A tryptophan on one of the target's helices is the landmark of this site. Beyond it runs a strip of leucine, isoleucine and phenylalanine side chains, edged with charged residues. The target is a host attachment protein from Candidatus Paracaedibacteraceae, possibly a single domain of it, and its partner is a 94-residue minibinder. Every structure and effect on binding described here is computed rather than measured.

Target sequence: MILLAVCDGATAKFFVKDARFTPLQHLASFSHTHELTHEHGRDKPGRGWSTAEHHAYEPTTDWHELQKEIFVREISSYILKNLKDKSFSKLYFISPAKLVKVFRAFLDQHMDTLHKNSLEIKEIHKDLTHLTTDEIESIIRKEEGWE

Starting binder: QNSEKFRKMKALLIRLLEAAKEALAEDGEFSIREILRDEGFEKFFKEEKGDPEDEEEFARLFFRALDLILSLLEAGDEEEIDEALEKAYEFLDQ

In silico complex, binder last:
Amino acid sequence: MILLAVCDGATAKFFVKDARFTPLQHLASFSHTHELTHEHGRDKPGRGWSTAEHHAYEPTTDWHELQKEIFVREISSYILKNLKDKSFSKLYFISPAKLVKVFRAFLDQHMDTLHKNSLEIKEIHKDLTHLTTDEIESIIRKEEGWE
Amino acid sequence: QNSEKFRKMKALLIRLLEAAKEALAEDGEFSIREILRDEGFEKFFKEEKGDPEDEEEFARLFFRALDLILSLLEAGDEEEIDEALEKAYEFLDQ
Repeated sequence: MILLAVCDGATAKFFVKDARFTPLQHLASFSHTHELTHEHGRDKPGRGWSTAEHHAYEPTTDWHELQKEIFVREISSYILKNLKDKSFSKLYFISPAKLVKVFRAFLDQHMDTLHKNSLEIKEIHKDLTHLTTDEIESIIRKEEGWE
Repeated sequence: QNSEKFRKMKALLIRLLEAAKEALAEDGEFSIREILRDEGFEKFFKEEKGDPEDEEEFARLFFRALDLILSLLEAGDEEEIDEALEKAYEFLDQ
């Protein structure tokens, strides 16, 4: 069974490929848009920009880069949970190269050596989050030589 | 490490850890992005500027602490949760 993580700094899509001739199954999708975070019940009405004002100089770039890295770390934890709960022999991590580095560092810290040795991890250094399930399946079939 | 910026960051990271612990106890899960927003990290990152070398070390401390806090999501039982909490608190006290 193959686990696929297709992500960038804002979006992640997870799929399972059960067998060569079974269709790719969508497992979950995540985004920065707070869909999962709102279930914790801390909603604030409006936007609280309040009077703190502003920010004539906004270091939003640093904060935005930080948010991307936090996002990748959160999805990495989701991957590890699925790897513990299910028997995967292979993981495809499909994201821009910068984010793959974050994922590998996280994995090295949190996954035991025996589990890492039994799991084949394949990387595709591309942002493919906008592809359809069929397009992603076609790519995986090429990578596995199943054409 | 003993600079005022690092002291403020450690205080915020302890609050982040405690908020994550509380959310995990109530709902069985938590969102780092929501907690960071609620605990004022965006404002802290916008206002607390330091030397370039301190910024690099600051980022390392922040992400190491964050990874320890995120390991709570991977915990399968109370013993693993307690171990992850202990590691996170120990790191932040150093």

Initially, binder F41, E42 and F45 gather around that tryptophan, target W63. Binder L36, F62 and F63 cover the nonpolar patch at target L66 and I70, while binder R33 and D67 form salt bridges with target E74 and R73, respectively.

The predicted outcome of F63W is a loss of binding. The binder's phenylalanine, in helix 4, lies against target L66, E69 and R73. With tryptophan there, the mutant cannot be placed reliably, so poor accommodation of the larger ring is only an inference. Phenylalanine stays.

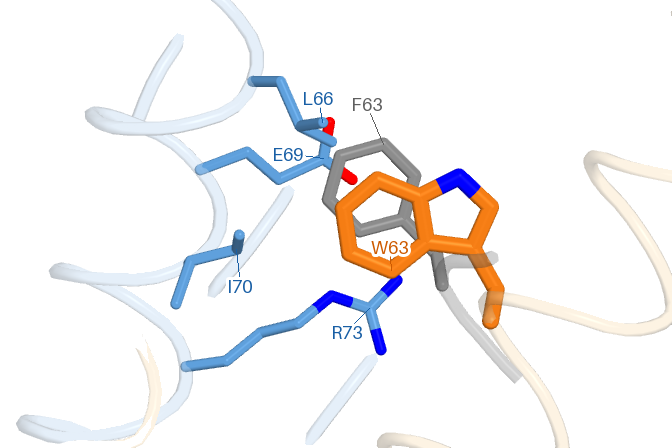
F63W beside target L66, E69, I70 and R73, with the old side chain gray, the new one orange and target residues blue. Each close-up shows one of several predicted models, with close polar atoms joined by dashes; the discussion ignores those that don't recur across predictions.

Under E74V, modelled affinity goes up sharply. The binder's helix 4 glutamate touches target L80 and hydrogen-bonds to target H110. Valine gives up the histidine, rests on target S77 and L80, and keeps a backbone hydrogen bond to target K84, which gains a salt bridge from binder E80. A compact nonpolar group probably suits the neighboring leucine better than a charge does. This becomes the best design so far.

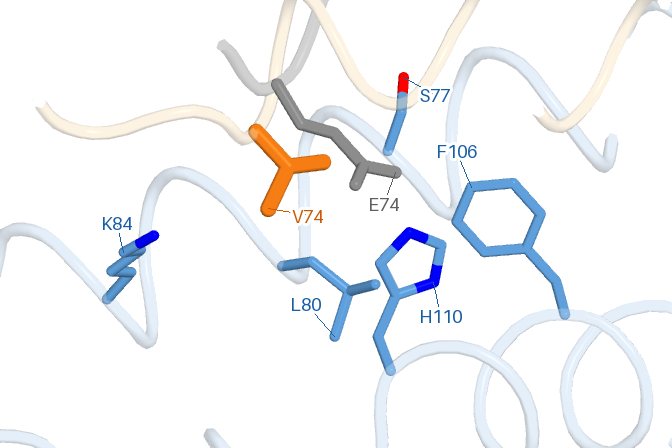
E74V with target S77, L80, K84 and H110.

Computed affinity following L36W+L66W+L70W+A75Y turns out much lower. Binder L36 and L66 originally meet target I70, binder L70 meets target R73 and F106, and binder A75 grazes target K84. The mutant has no dependable pose and is dropped. Crowding by the aromatic rings is plausible, but no single mutation can be blamed.

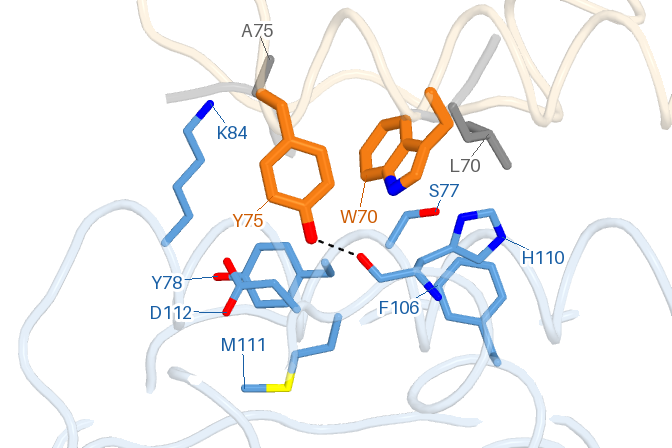
L70W+A75Y near target S77, K84, F106 and H110.

I'd call S71M a predicted winner for binding. Serine in binder helix 4 scarcely reaches target H110, whereas methionine lies against both that ring and target L80. Its long, flexible side chain seems to cover surface that serine leaves open. Elsewhere, binder L70 gains target E74 and binder R33 loses target I70. The mutation is kept alongside E74V.

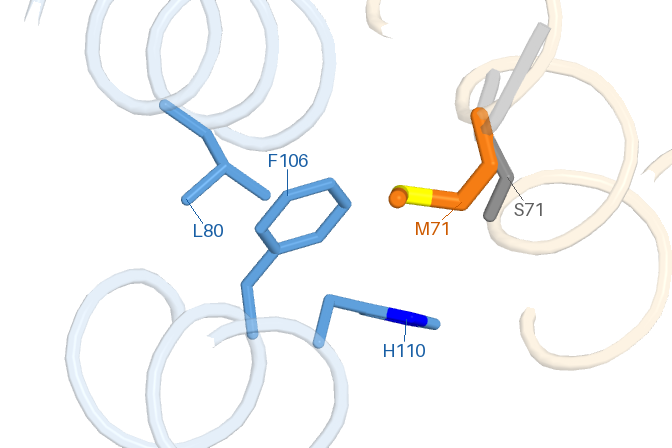
S71M with target L80, F106 and H110.

Think of L36M+E42Y+F45Y+L70I as a large downgrade to expected binding. The mutations alter binder residues that touch target I70, W63, L66, R73 and E74, spanning much of the site. No trustworthy arrangement emerges, so the contacts cannot identify the cause, and the set is discarded.

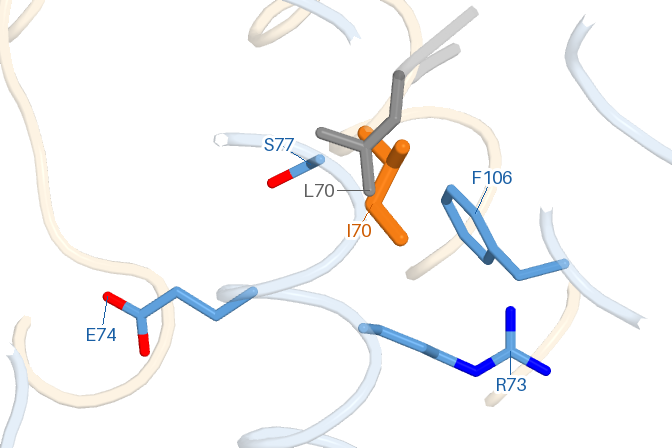
L70I beside target R73, E74, S77 and F106.

Were the binder to take on I32N+F63Y+L70Y+M71E, the predicted result would be a severe loss of binding. All the replacements add polar groups, including a charge where binder M71 meets target L80 and H110. Burying those groups may be costly, though the mutant gives no reliable pose to check this against. None is retained.

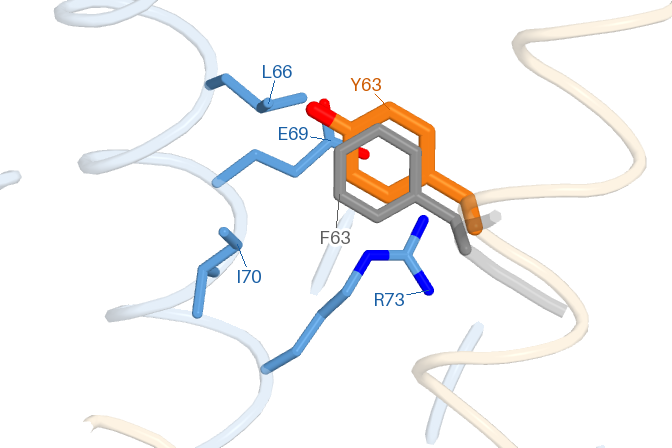
F63Y, laid onto the earlier design's pose, with target L66, E69, I70 and R73.

The computed outcome of L36I+F62Y+F63Y+E80D is a large loss of binding. Binder I36 and D80 keep their predecessors' partners, but the binder shifts: its Y62 loses target L66, its Y63 loses target I70, and its K46 leaves target W63. The added hydroxyls may sit poorly on this nonpolar strip. The best design so far is unchanged.

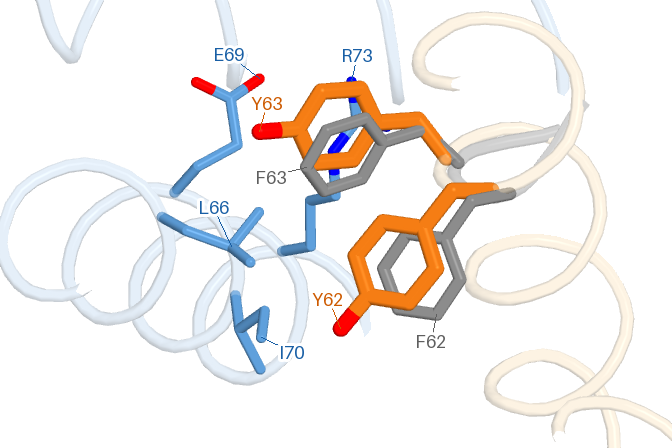
F62Y+F63Y against target L66, E69, I70 and R73.

Under Q1S+R33L+L36I+A59K, predicted affinity goes up. In binder helix 2, position 33 trades its salt bridge with target E74 for leucine contacts with target H32, Q67, I70 and F71, and I36 reaches target W63 as well as I70. Binder R37 gains hydrogen bonds to target H32 and Q67, and binder L66 meets target R73. Binder position 1 has no lasting contact, and K59 only brushes target T61. A closer fit of helix 2 is the likely explanation, although no mutation is isolated. All four are carried forward.

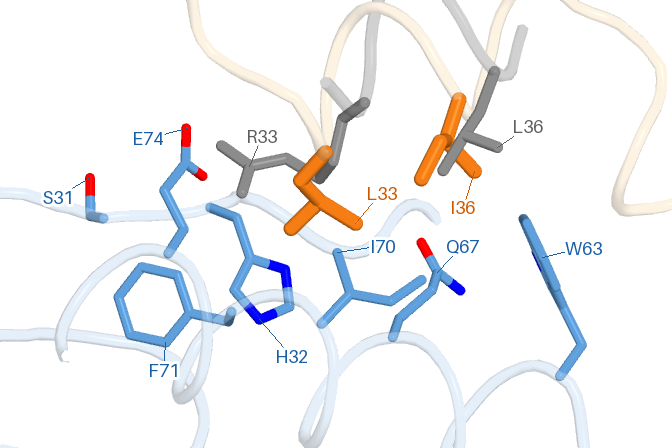
R33L+L36I among target H32, W63, Q67, I70, F71 and E74.

Modelled affinity following K49N+F63Q+L66V+M71P turns out far lower. Binder Q63 holds only target L66, binder N49 and V66 lack steady partners, and binder P71 loses target L80. The hydrogen bonds from binder R37 also vanish. Proline, lacking a backbone amide hydrogen, may additionally disturb helix 4. The mutant is set aside.

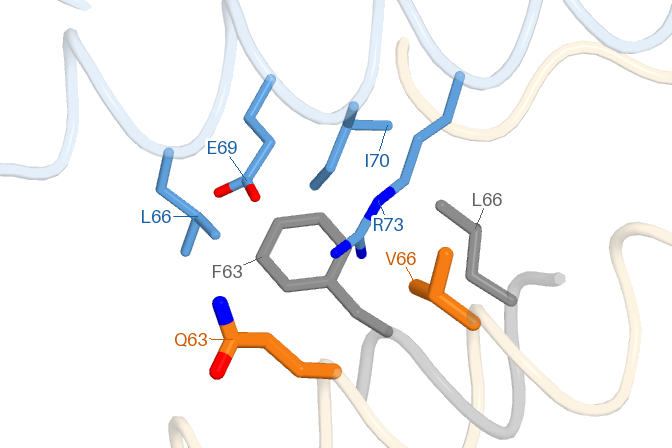
F63Q+L66V facing target L66, E69, I70 and R73.

I'd call K49R+F62V+A75K+E80D a loser for predicted binding. The pose moves, and binder V62 lacks phenylalanine's contacts with target L66 and I70. Binder position 49 releases target T60, and position 80 loses its salt bridge to target K84. New contacts, including a backbone hydrogen bond between binder K75 and that lysine, apparently do not compensate, and the set is left behind.

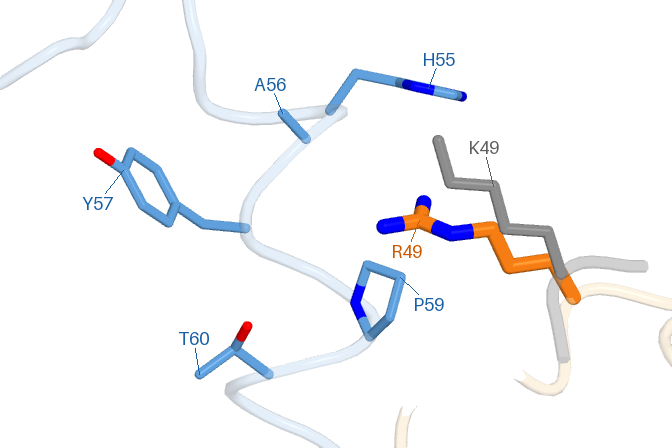
K49R near target Y57, P59 and T60.

Think of K46A as neutral for computed binding. The lysine in binder helix 3 leans on target W63, while alanine makes no persistent contact. This touch seems dispensable, perhaps because other binder residues still cover the ring. The best design so far keeps lysine.

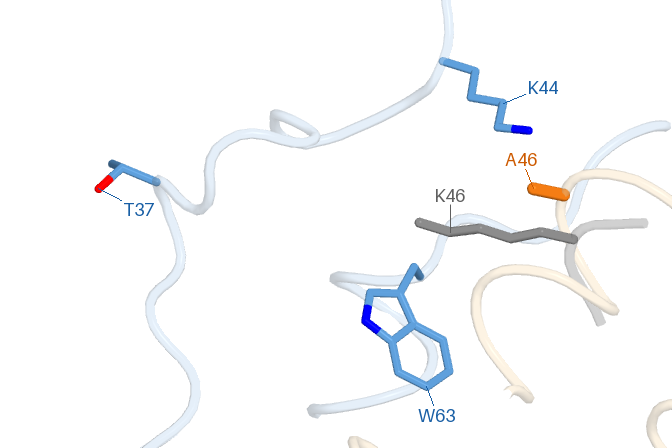
K46A with target T37, K44 and W63.

Were the binder to take on E42D, no real change in binding would be expected. The shorter acid still meets target W63, suggesting some tolerance for length at this helix 3 position, although binder F62 slips off target L66. Glutamate remains.

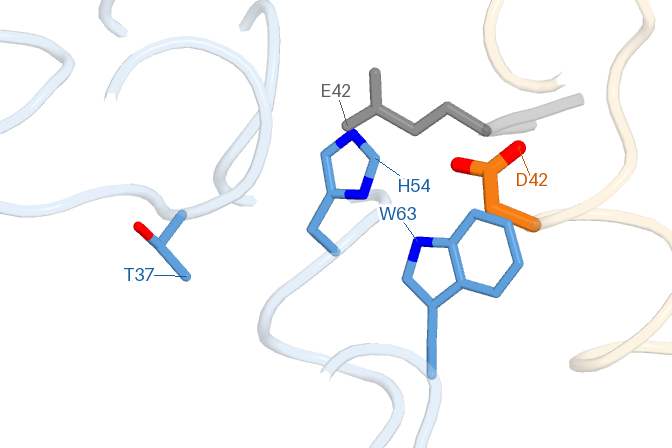
E42D with target T37, H54 and W63.

The outcome of I32Y+L33F+K46I+F63T is a steep loss of modelled binding. Binder Y32 and I46 preserve the earlier contacts, while F33 exchanges target Q67 for target E74. Binder T63 keeps only target R73, and binder R37 loses its hydrogen bonds. Changes along helix 2 and helix 4 could both contribute, and none is adopted.

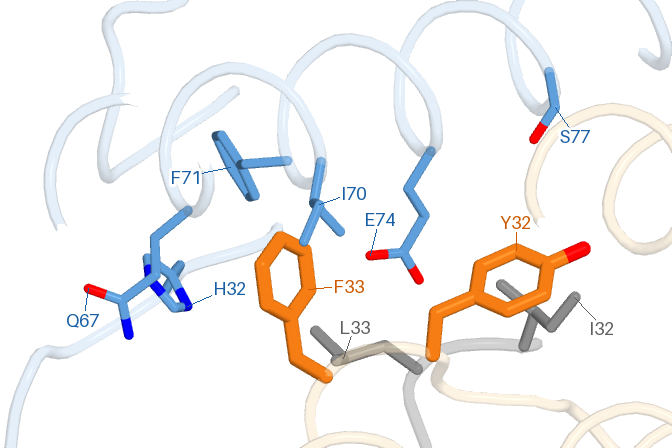
I32Y+L33F beside target H32, Q67, I70, F71 and E74.

Under F63D, computed affinity goes down greatly. Aspartate forms a salt bridge with target R73 but abandons target L66 and E69, and binder contacts with target W63 and T61 thin out. The ion pair appears a poor substitute for the ring's packing, and nearby target E69 may repel the acid. The mutation is rejected.

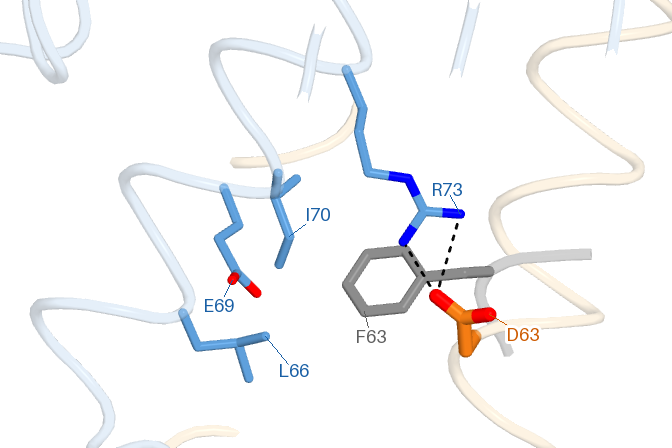
F63D with target L66, E69, I70 and R73.

Predicted affinity following F30Y turns out essentially unchanged. Either ring, carried on a binder loop, merely skims target E74, so the hydroxyl probably has little to act on. Contacts come and go along binder helix 4 without evident net effect, and phenylalanine is retained.

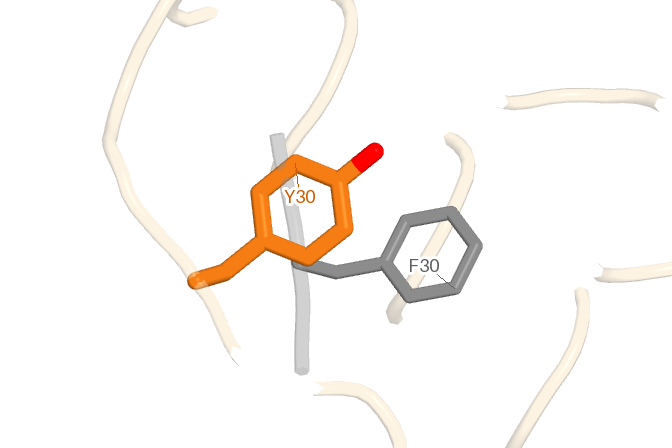
F30Y, with no target residue close enough to be drawn.

I'd call F63N a loser for modelled binding. Asparagine touches target R73 but gives up target L66 and E69, and binder E55 loses its hydrogen bond to target T61. Together with the tryptophan and aspartate mutants, this suggests that both the size and the nonpolar face of phenylalanine matter. It stays in place.

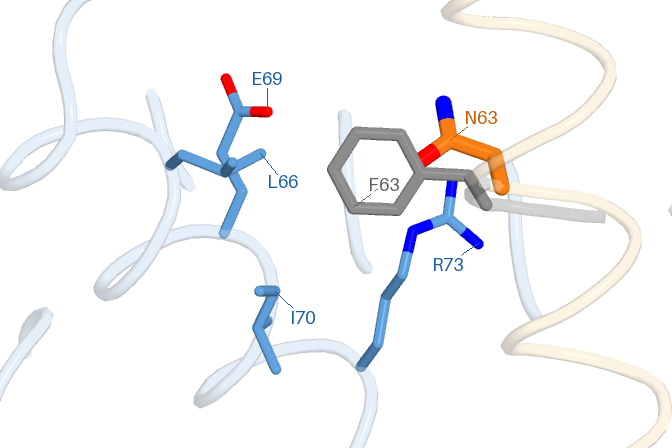
F63N with target L66, E69, I70 and R73.

Think of F41M+E42F+L70A+A75I as a major downgrade to predicted binding. Beforehand, binder F41 and E42 adjoin target W63, binder L70 spans target R73, E74 and S77, and binder A75 is peripheral. Alanine might leave a gap where leucine sits, but the mutant's placement is too uncertain to tell. It is not kept.

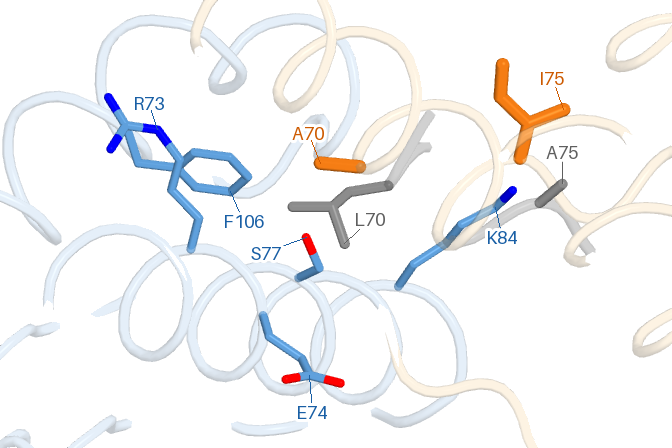
L70A+A75I near target R73, E74, S77 and K84.

The best design overall carries Q1S+R33L+L36I+A59K+S71M+E74V. Its interface is confidently modelled, and its predicted binding is far better than that of the starting binder.

Final binder: SNSEKFRKMKALLIRLLEAAKEALAEDGEFSILEIIRDEGFEKFFKEEKGDPEDEEEFKRLFFRALDLILMLLVAGDEEEIDEALEKAYEFLDQ

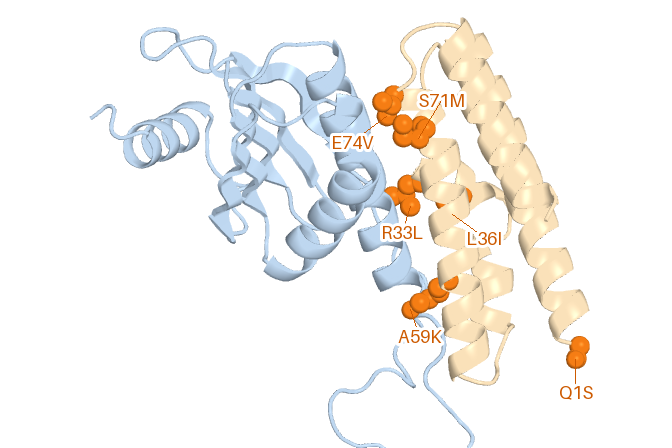
The whole final complex, with the target pale blue, the binder pale orange and side chains that differ from the start as orange spheres.

The predictions favor a binder that covers this target with closely fitted nonpolar side chains. At the center, binder F63 meets target L66, E69 and R73, and outperforms every single replacement tried. Binder F62, L66 and L70 extend that surface, though their evidence comes from combined mutations. Near target L80, the clearest preferences are valine at binder position 74 and methionine at 71. Binder L33 and I36, favored as part of a group, cover target I70, while binder F41 and F45 lie against target W63.

Polar contacts border this core, pairing binder D67 with target R73, binder E80 with target K84, binder R37 with target H32 and Q67, and binder E55 with target T61. Binder positions 30, 42 and 46 tolerate the single mutations tried. The predictions argue against placing polar groups in the core, introducing several bulky rings at once, or shrinking the central side chains, even when doing so adds a salt bridge.